Client: The target is nucleoside diphosphate kinase from Methanocorpusculum labreanum: MERTFVMIKPDGVQRGLVGEILSRFENKGFKIVAGKFGVLAESIVDKHYEEHLAKPFYPGMKAYITSGPVFRFVLEGDNVVATVRKMNGATNPTEANPGTIRGDYALSIGKNVIHAADSPESAAREIGIHFTPAELVSYTKIDESELYE

The starting design is a 71-residue minibinder: SERERVDAVVARVFGEQFKLALHYPDPDEYIDQRAAERARQIARRLLGEQYADRIDALVDQYFKEYVEAMQ

Backbone model:
């Protein structure tokens, strides 16, 4: 079954949105298979944003993402990569529809609350950067028969 | 080359303005756009108006890449 990487950014944590955001994904029916809370190591940030290392905005972006704790987690479910991105809404919150996380809770690109992998390939790469295999949990939710045919 | 020097100044100024904007949070959604506009104005002052088209192109490109990175 498909998995994706999600991260609640430092502004989302500081604004007390972790529980609200997790409940949206659980209410959708997605299974949490990993999660951890903490300040990102700089080496992890450099790996995650490797394609942007030489960009002039990167030092400021790195300072932002390491400015406080984040909540990283892995969700599992059918079409979870595309569905989570749809639930997040547009990257620019002024373009994000009401009902999406960014449309409901964010005001600016620089403080846009949440990240999710943009493709299954990126999801696999990002999960591997942020989690060891031992941190990923295999289990069956009791309600799977009510979610899938 | 002169082009390399122009590009380096624009990159430095852009990075400095965006680091400041992210470090001093403002609830106004236009903060990132204001930082890009300040970078454009500062770069024009340092380099001269003869480079205005190149400055604009680079600032626009960096802002677009920044938005993609923030997904």
């Amino acid at each position: 079954m498909e998995r994706t990487f999600v991260m609640i950014k430092p502004d989302g944590v500081q604004r007390g949105l972790v529980g609200e955001i997790l409940s949206r994904f659980e209410n959708k029916g997605f299974k949490i298979v990993a999660g951890k809370f903490g300040v990102l190591a700089e080496s992890i940030v450099d790996k995650h944003y490797e394609e942007h290392l030489a960009k002039p905005f990167y030092p400021g972006m790195k300072a932002y993402i390491t400015s406080g704790p984040v909540f990283r987690f892995v969700l599992e479910g059918d079409n979870v990569v595309a569905t989570v991105r749809k639930m997040n809404g547009a990257t620019n919150p002024t373009e994000a529809n009401p009902g999406t996380i960014r449309g409901d809770y964010a005001l600016s690109i620089g403080k846009n609350v949440i990240h999710a992998a943009d493709s299954p390939e990126s999801a696999a790469r990002e999960i591997g950067i942020h989690f060891t295999p031992a941190e990923l949990v295999s289990y069956t939710k009791i309600d799977e028969s009510e979610l899938y045919e | 080359s002169e082009r390399e020097r122009v590009d380096a100044v624009v990159a430095r100024v852009f990075g400095e303005q965006f680091k400041l904007a992210l470090h001093y949070p403002d609830p106004d959604e236009y903060i990132d756009q204001r930082a890009a506009e300040r970078a454009r104005q500062i770069a024009r002052r340092l380099l001269g108006e003869q480079y205005a088209d190149r400055i604009d192109a680079l600032v626009d490109q960096y802002f677009k890449e920044y938005v993609e990175a923030m997904q």

Where does it sit?

Consultant: Its first helix lies against target P56, F57 and G60, and its second meets target I109. The third runs past target F57 and I109, bringing the binder's tail to target K9, H115 and D118. All structures and binding effects here are computed predictions, not laboratory measurements. Each mutant is compared with the template, the best binder so far, from which it is made.

Client: In helix 3, binder F63 only grazes target I109. Would you expect F63Y to help this binder engage the target?

Consultant: No, predicted engagement seems unaffected. Tyrosine grazes I109 too, and its hydroxyl apparently adds little.

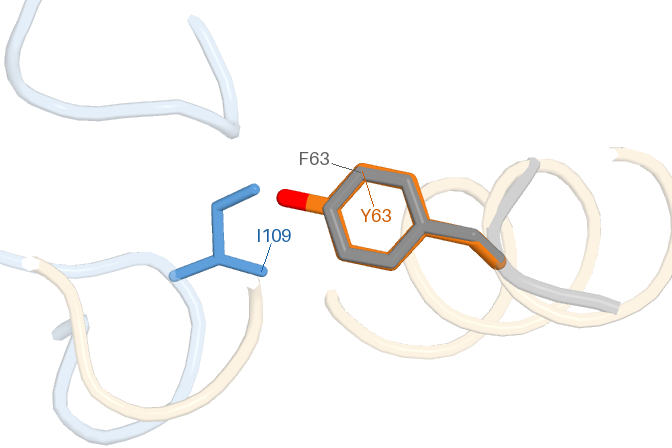
F63Y beside target I109, with the old side chain gray, the new one orange and target residues blue. Dashes in these pictures mark polar contacts in a single prediction; the text goes by what most predictions agree on, which may be fewer bonds.

Client: Binder P27, in the loop after helix 1, brushes target L107. Does P27V reduce affinity?

Consultant: No, predicted affinity seems steady. Valine has no lasting target contact, and binder Q71 loses a backbone hydrogen bond to target H115 without evident cost.

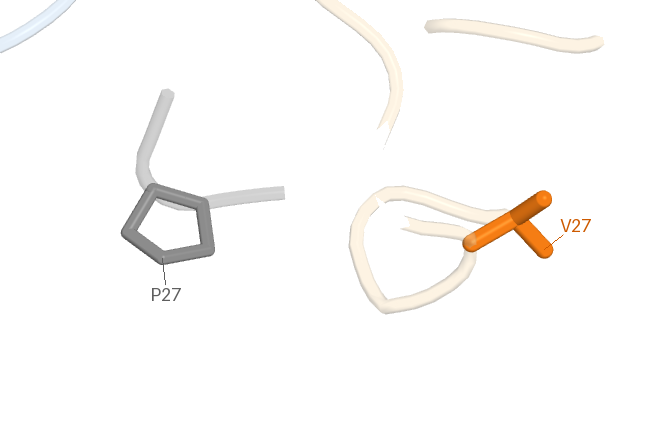
P27V, with the old binder laid onto the new pose and no target residue near enough to draw.

Client: Binder E65, in helix 3, rests against target K55 and F57, forming a salt bridge with the lysine. How does E65H change binding?

Consultant: It leaves predicted binding as is. Histidine keeps the packing without the salt bridge, so that charge pair looks dispensable.

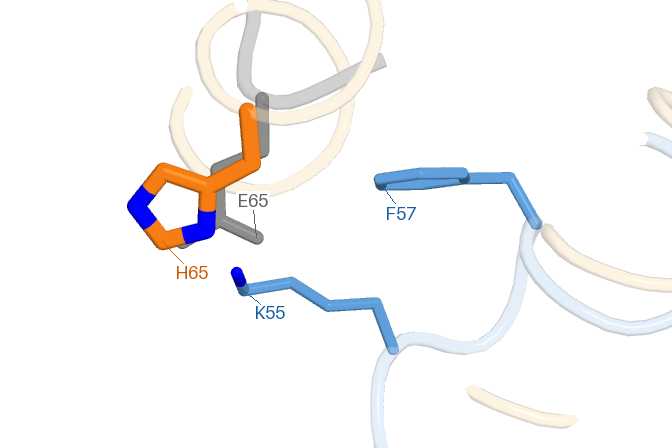
E65H with target K55 and F57.

Client: Binder A69, in helix 3, sits against target H52, F57 and M61, while the terminal Q71 hydrogen-bonds to target R85, R102, H115 and D118. What is the impact of A69N with Q71T?

Consultant: Computed binding strength decreases. Asparagine hydrogen-bonds to H52 but leaves M61. Threonine bonds to target R102, H115 and A116 but drops R85 and D118. Either a polar group on a greasy patch or the rearranged tail could be responsible.

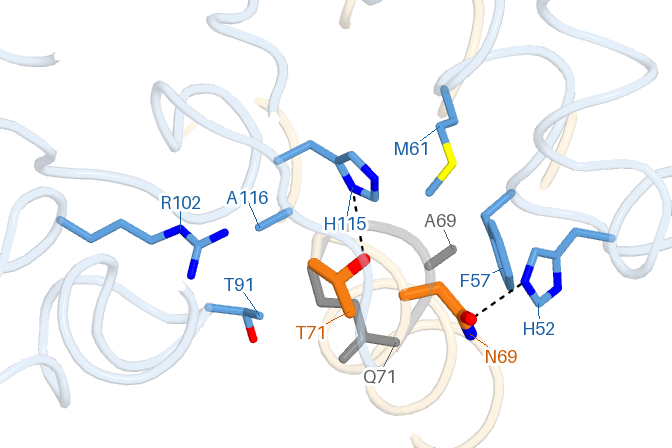
A69N and Q71T with target H52, F57, M61, R102, H115 and A116.

Client: Binder E29, just before helix 2, contacts target T94, and binder E68, in helix 3, has no stable partner. Would you expect E29P with E68R to help?

Consultant: Yes, the predicted gain is large, and this mutant becomes the template. Arginine forms a salt bridge with target E51, while proline skims target T94, L107 and S108. Charge pairing and a stiffer loop may both contribute, but this mutant cannot separate them.

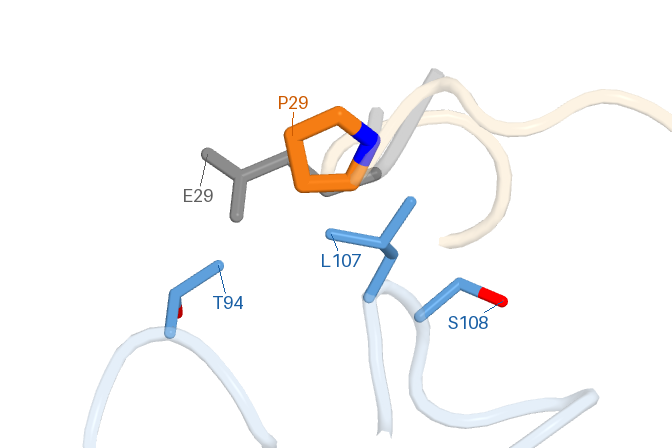
E29P with target T94, L107 and S108.

Client: Binder P29 has those light contacts. Binder Y66, in helix 3, lies against target F57 and I109 and hydrogen-bonds to the backbone of target G110. Does P29E with Y66F reduce affinity?

Consultant: Yes, modelled affinity seems to decrease. Glutamate finds no steady partner, and binder Y30 leaves target T94. Phenylalanine keeps the packing but lacks the bonding hydroxyl. A looser loop, the missing bond or both could explain it.

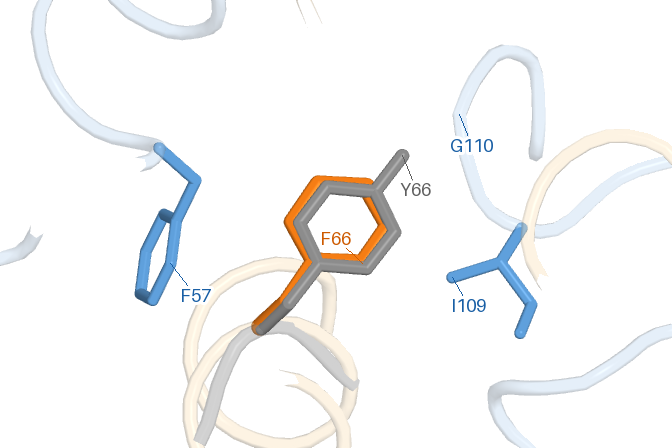
Y66F with target F57, I109 and G110.

Client: Back to binder A69, against target H52, F57 and M61. How does A69Y change binding?

Consultant: It erodes predicted binding. Tyrosine keeps those neighbours and adds target Y49 and Y58, but binder L22 loses target G60. The ring may be too bulky to fit without shifting the binder.

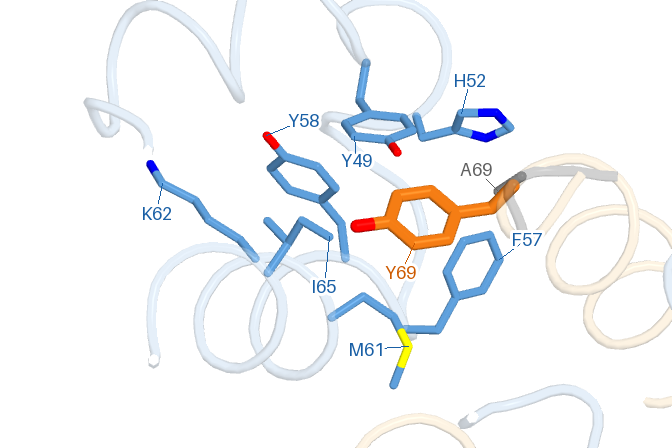
A69Y among target Y49, H52, F57, Y58 and M61.

Client: What is the impact of A69K, at that same patch?

Consultant: Predicted binding strength decreases sharply. Lysine hydrogen-bonds to target H52 but loses target M61, and the salt bridge from binder R68 to target E51 disappears. A long, charged side chain probably suits this largely nonpolar spot poorly.

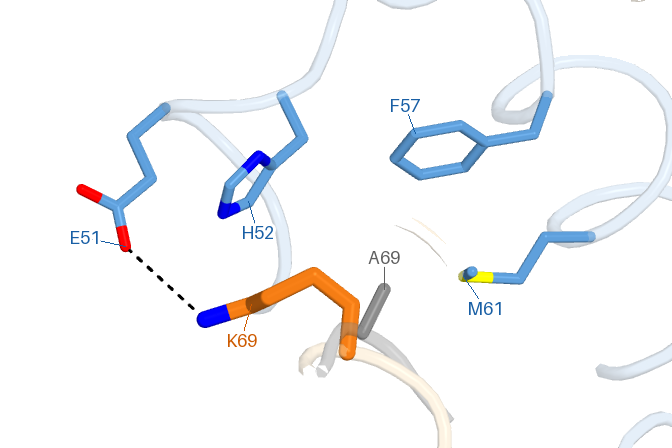
A69K with target E51, H52, F57 and M61.

Client: Binder I31, in helix 2, scarcely reaches target S108. Would you expect I31A to help?

Consultant: No, modelled engagement seems unaffected. Alanine gives up a contact that was probably too marginal to matter.

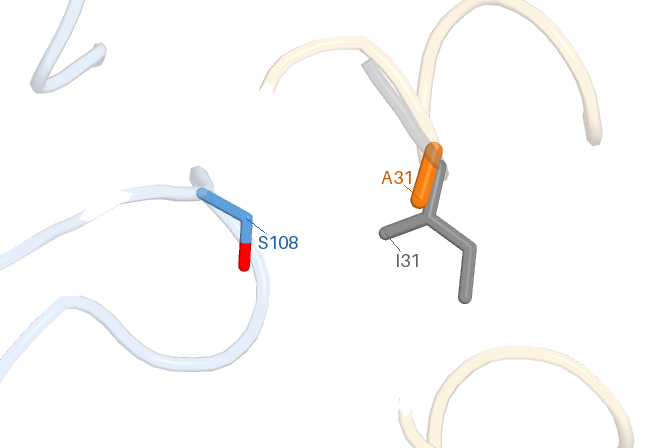
I31A with target S108.

Client: Binder H23, in helix 1, lightly touches target A63. Does H23F reduce affinity?

Consultant: No, predicted affinity seems to increase, and this mutant is the new template. Phenylalanine settles against target A63 and Y64. Binder L22 also gains Y64, and the backbone of binder Y24 bonds to target K111. A nonpolar ring likely covers this patch better than histidine does.

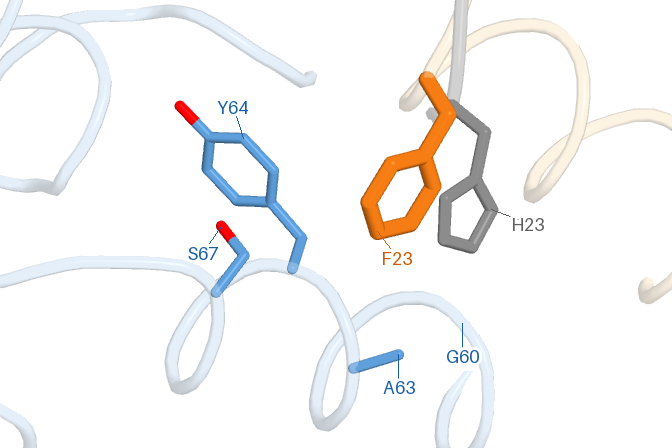
H23F with target G60, A63, Y64 and S67.

Client: Next door, binder L22 lies against target Y64 and G110. How does L22W change binding?

Consultant: It is predicted to erode binding. Tryptophan adds target G60 and M61, but binder K19, Y24 and V67 lose their contacts with target G60, K111 and I109, respectively. The larger ring seems to make room at its neighbours' expense.

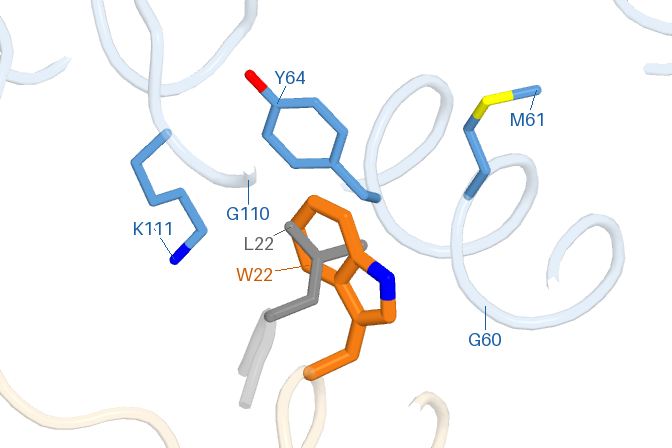
L22W with target G60, M61, Y64, G110 and K111.

Client: Binder F18, also in helix 1, makes no consistent target contact. What is the impact of F18M?

Consultant: Computed binding strength increases, so the edit joins the template. Methionine has no steady contact either, but binder F14, P27 and Y30 now meet target P56, L107 and T94, respectively. The effect looks indirect, perhaps through the binder's internal packing.

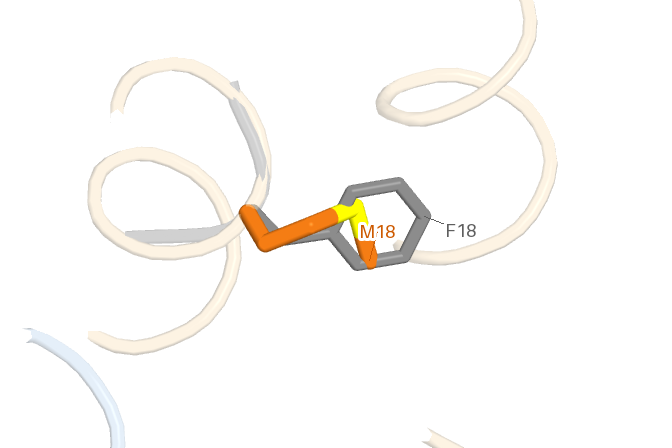
F18M, with no target residue close enough to draw.

Client: Binder Y24, in the loop, bonds through its backbone to target K111, and binder Y66 spans target F57 and I109. Would you expect Y24Q with Y66Q to help?

Consultant: No, the pair is expected to hinder engagement. Binder Q24 keeps the backbone bond, while Q66 holds F57 but loses I109. That points to the missing ring at 66, though neither edit is isolated here.

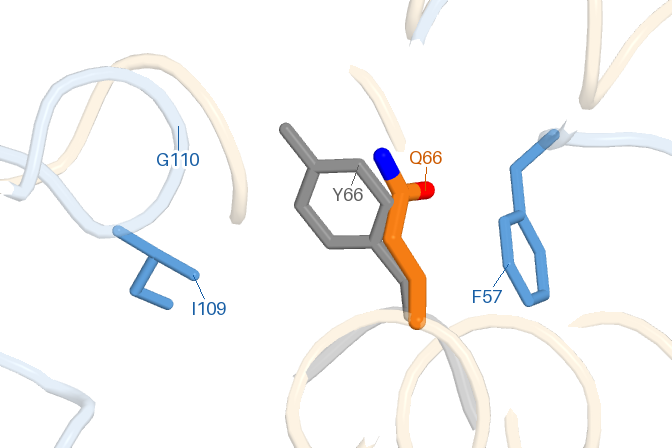
Y66Q with target F57, I109 and G110.

Client: Binder L22 now contacts target Y64 and G110, with a backbone hydrogen bond to target K111. Does L22D reduce affinity?

Consultant: Yes, predicted affinity falls steeply. Aspartate merely brushes K111, binder F23 loses target A63 and Y64, and binder K19 loses target G60. A short, charged group probably cannot replace leucine's nonpolar packing, which unsettles this end of helix 1.

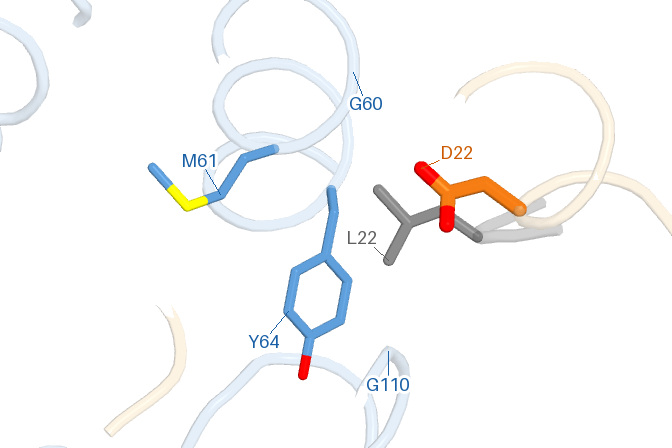
L22D with target G60, M61, Y64 and G110.

Client: Binder P27 rests on target L107, and binder A69 on target H52, F57 and M61. How does P27D with A69I change binding?

Consultant: It leaves modelled binding as is. Aspartate keeps L107, and isoleucine keeps alanine's neighbours while adding target Y49. Position 69 seems to accept a moderately sized nonpolar group, although the edits could offset each other.

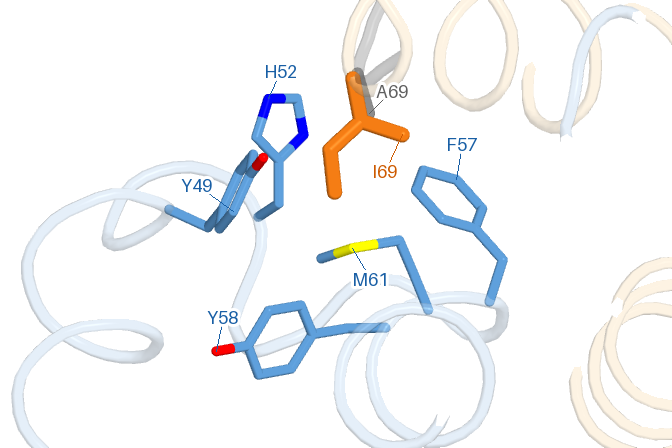
A69I with target Y49, H52, F57, Y58 and M61.

Client: Binder P29 still only skims target T94, L107 and S108. What is the impact of P29V?

Consultant: Predicted binding strength decreases greatly. Valine makes no lasting contact, and binder F14, Y24 and P27 lose their contacts with target P56, K111 and L107, respectively. Since proline touches so little, its value probably lies in restricting the backbone and positioning the loop.

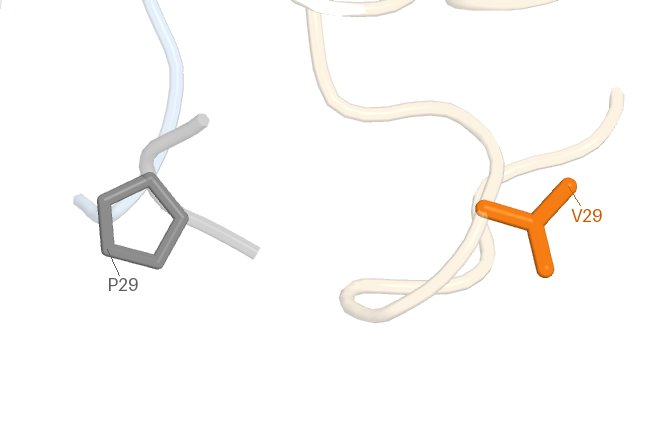
P29V, with the old binder laid onto the new pose and no target residue near enough to draw.

Client: Binder M70, ending helix 3, lies against target M61, I109 and G110, and its backbone bonds to target K9 and N112. Would you expect M70H to help?

Consultant: No, computed engagement seems unaffected. Histidine preserves those contacts and adds a backbone bond to target R102. Either side chain apparently fills the space adequately.

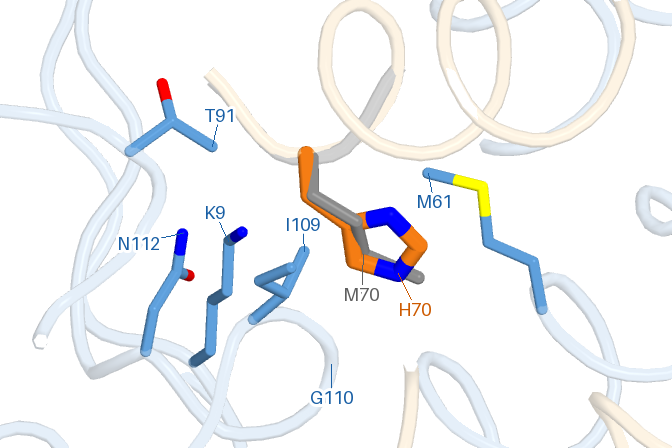
M70H with target K9, M61, T91, I109, G110 and N112.

Client: Binder Y24 has its backbone bond to target K111, and binder E65 touches target K55 and F57. Does Y24Q with E65D reduce affinity?

Consultant: No, predicted affinity seems steady. Those contacts persist, and aspartate forms a salt bridge with K55 to no evident benefit. Tolerance of Y24Q here suggests that Y66Q is the costly half of the earlier pair.

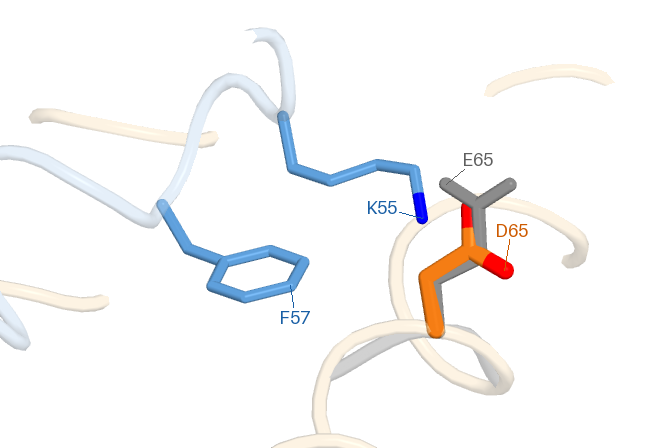
E65D with target K55 and F57.

Client: Binder Q33, in helix 2, grazes target N92 and I109, and binder Y62, in helix 3, sits on target P56. How does Q33Y with Y62F change binding?

Consultant: It leaves predicted binding about the same. Tyrosine hydrogen-bonds to N92 and leans on I109, phenylalanine keeps P56, and binder F23 gains target S67. The contacts do not explain why these additions bring no gain.

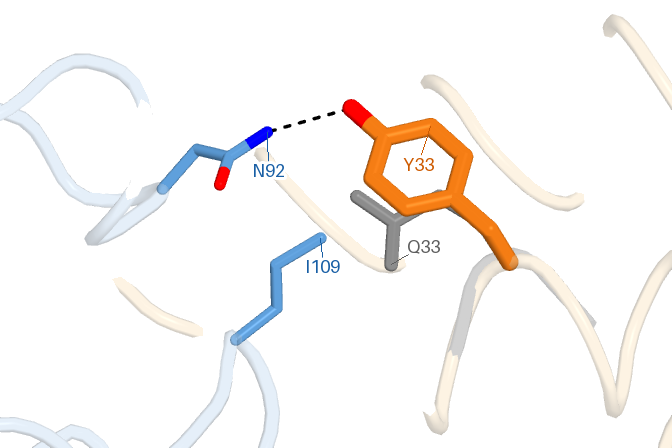
Q33Y with target N92 and I109.

Client: Which design is best overall?

Consultant: The template carrying F18M, H23F, E29P and E68R, which has a confidently modelled interface and is predicted to bind far better than the start: SERERVDAVVARVFGEQMKLALFYPDPDPYIDQRAAERARQIARRLLGEQYADRIDALVDQYFKEYVRAMQ

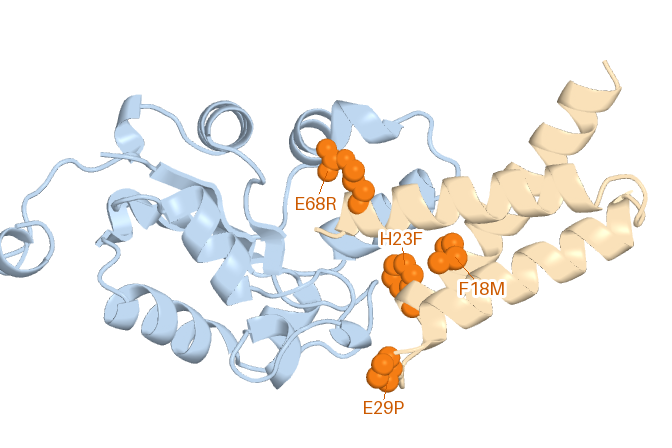
The final complex, with the target pale blue, the binder pale orange and side chains that differ from the start as orange spheres.

Client: What does this target want from a binder?

Consultant: The predictions favor well-fitted nonpolar packing from helices 1 and 3. That means leucine at binder position 22 against target Y64 and G110, phenylalanine at 23 against target A63 and Y64, and probably tyrosine at 66 across target F57 and I109. At binder position 69, facing target H52, F57 and M61, they favor alanine and appear to tolerate isoleucine.

They also favor binder P29 and M18, probably for shaping the binder itself. Binder R68 pairs with target E51 and D118, though its own contribution is never isolated, and the tail hydrogen-bonds largely through its backbone. Binder positions 24, 27, 31, 33, 62, 63, 65 and 70 accept the substitutions tried.

The predictions argue against aspartate or tryptophan at binder position 22, lysine or tyrosine at 69, and replacing the proline at 29. At 22 and 69, they favor a nonpolar side chain that fits over a larger one that touches more of the target.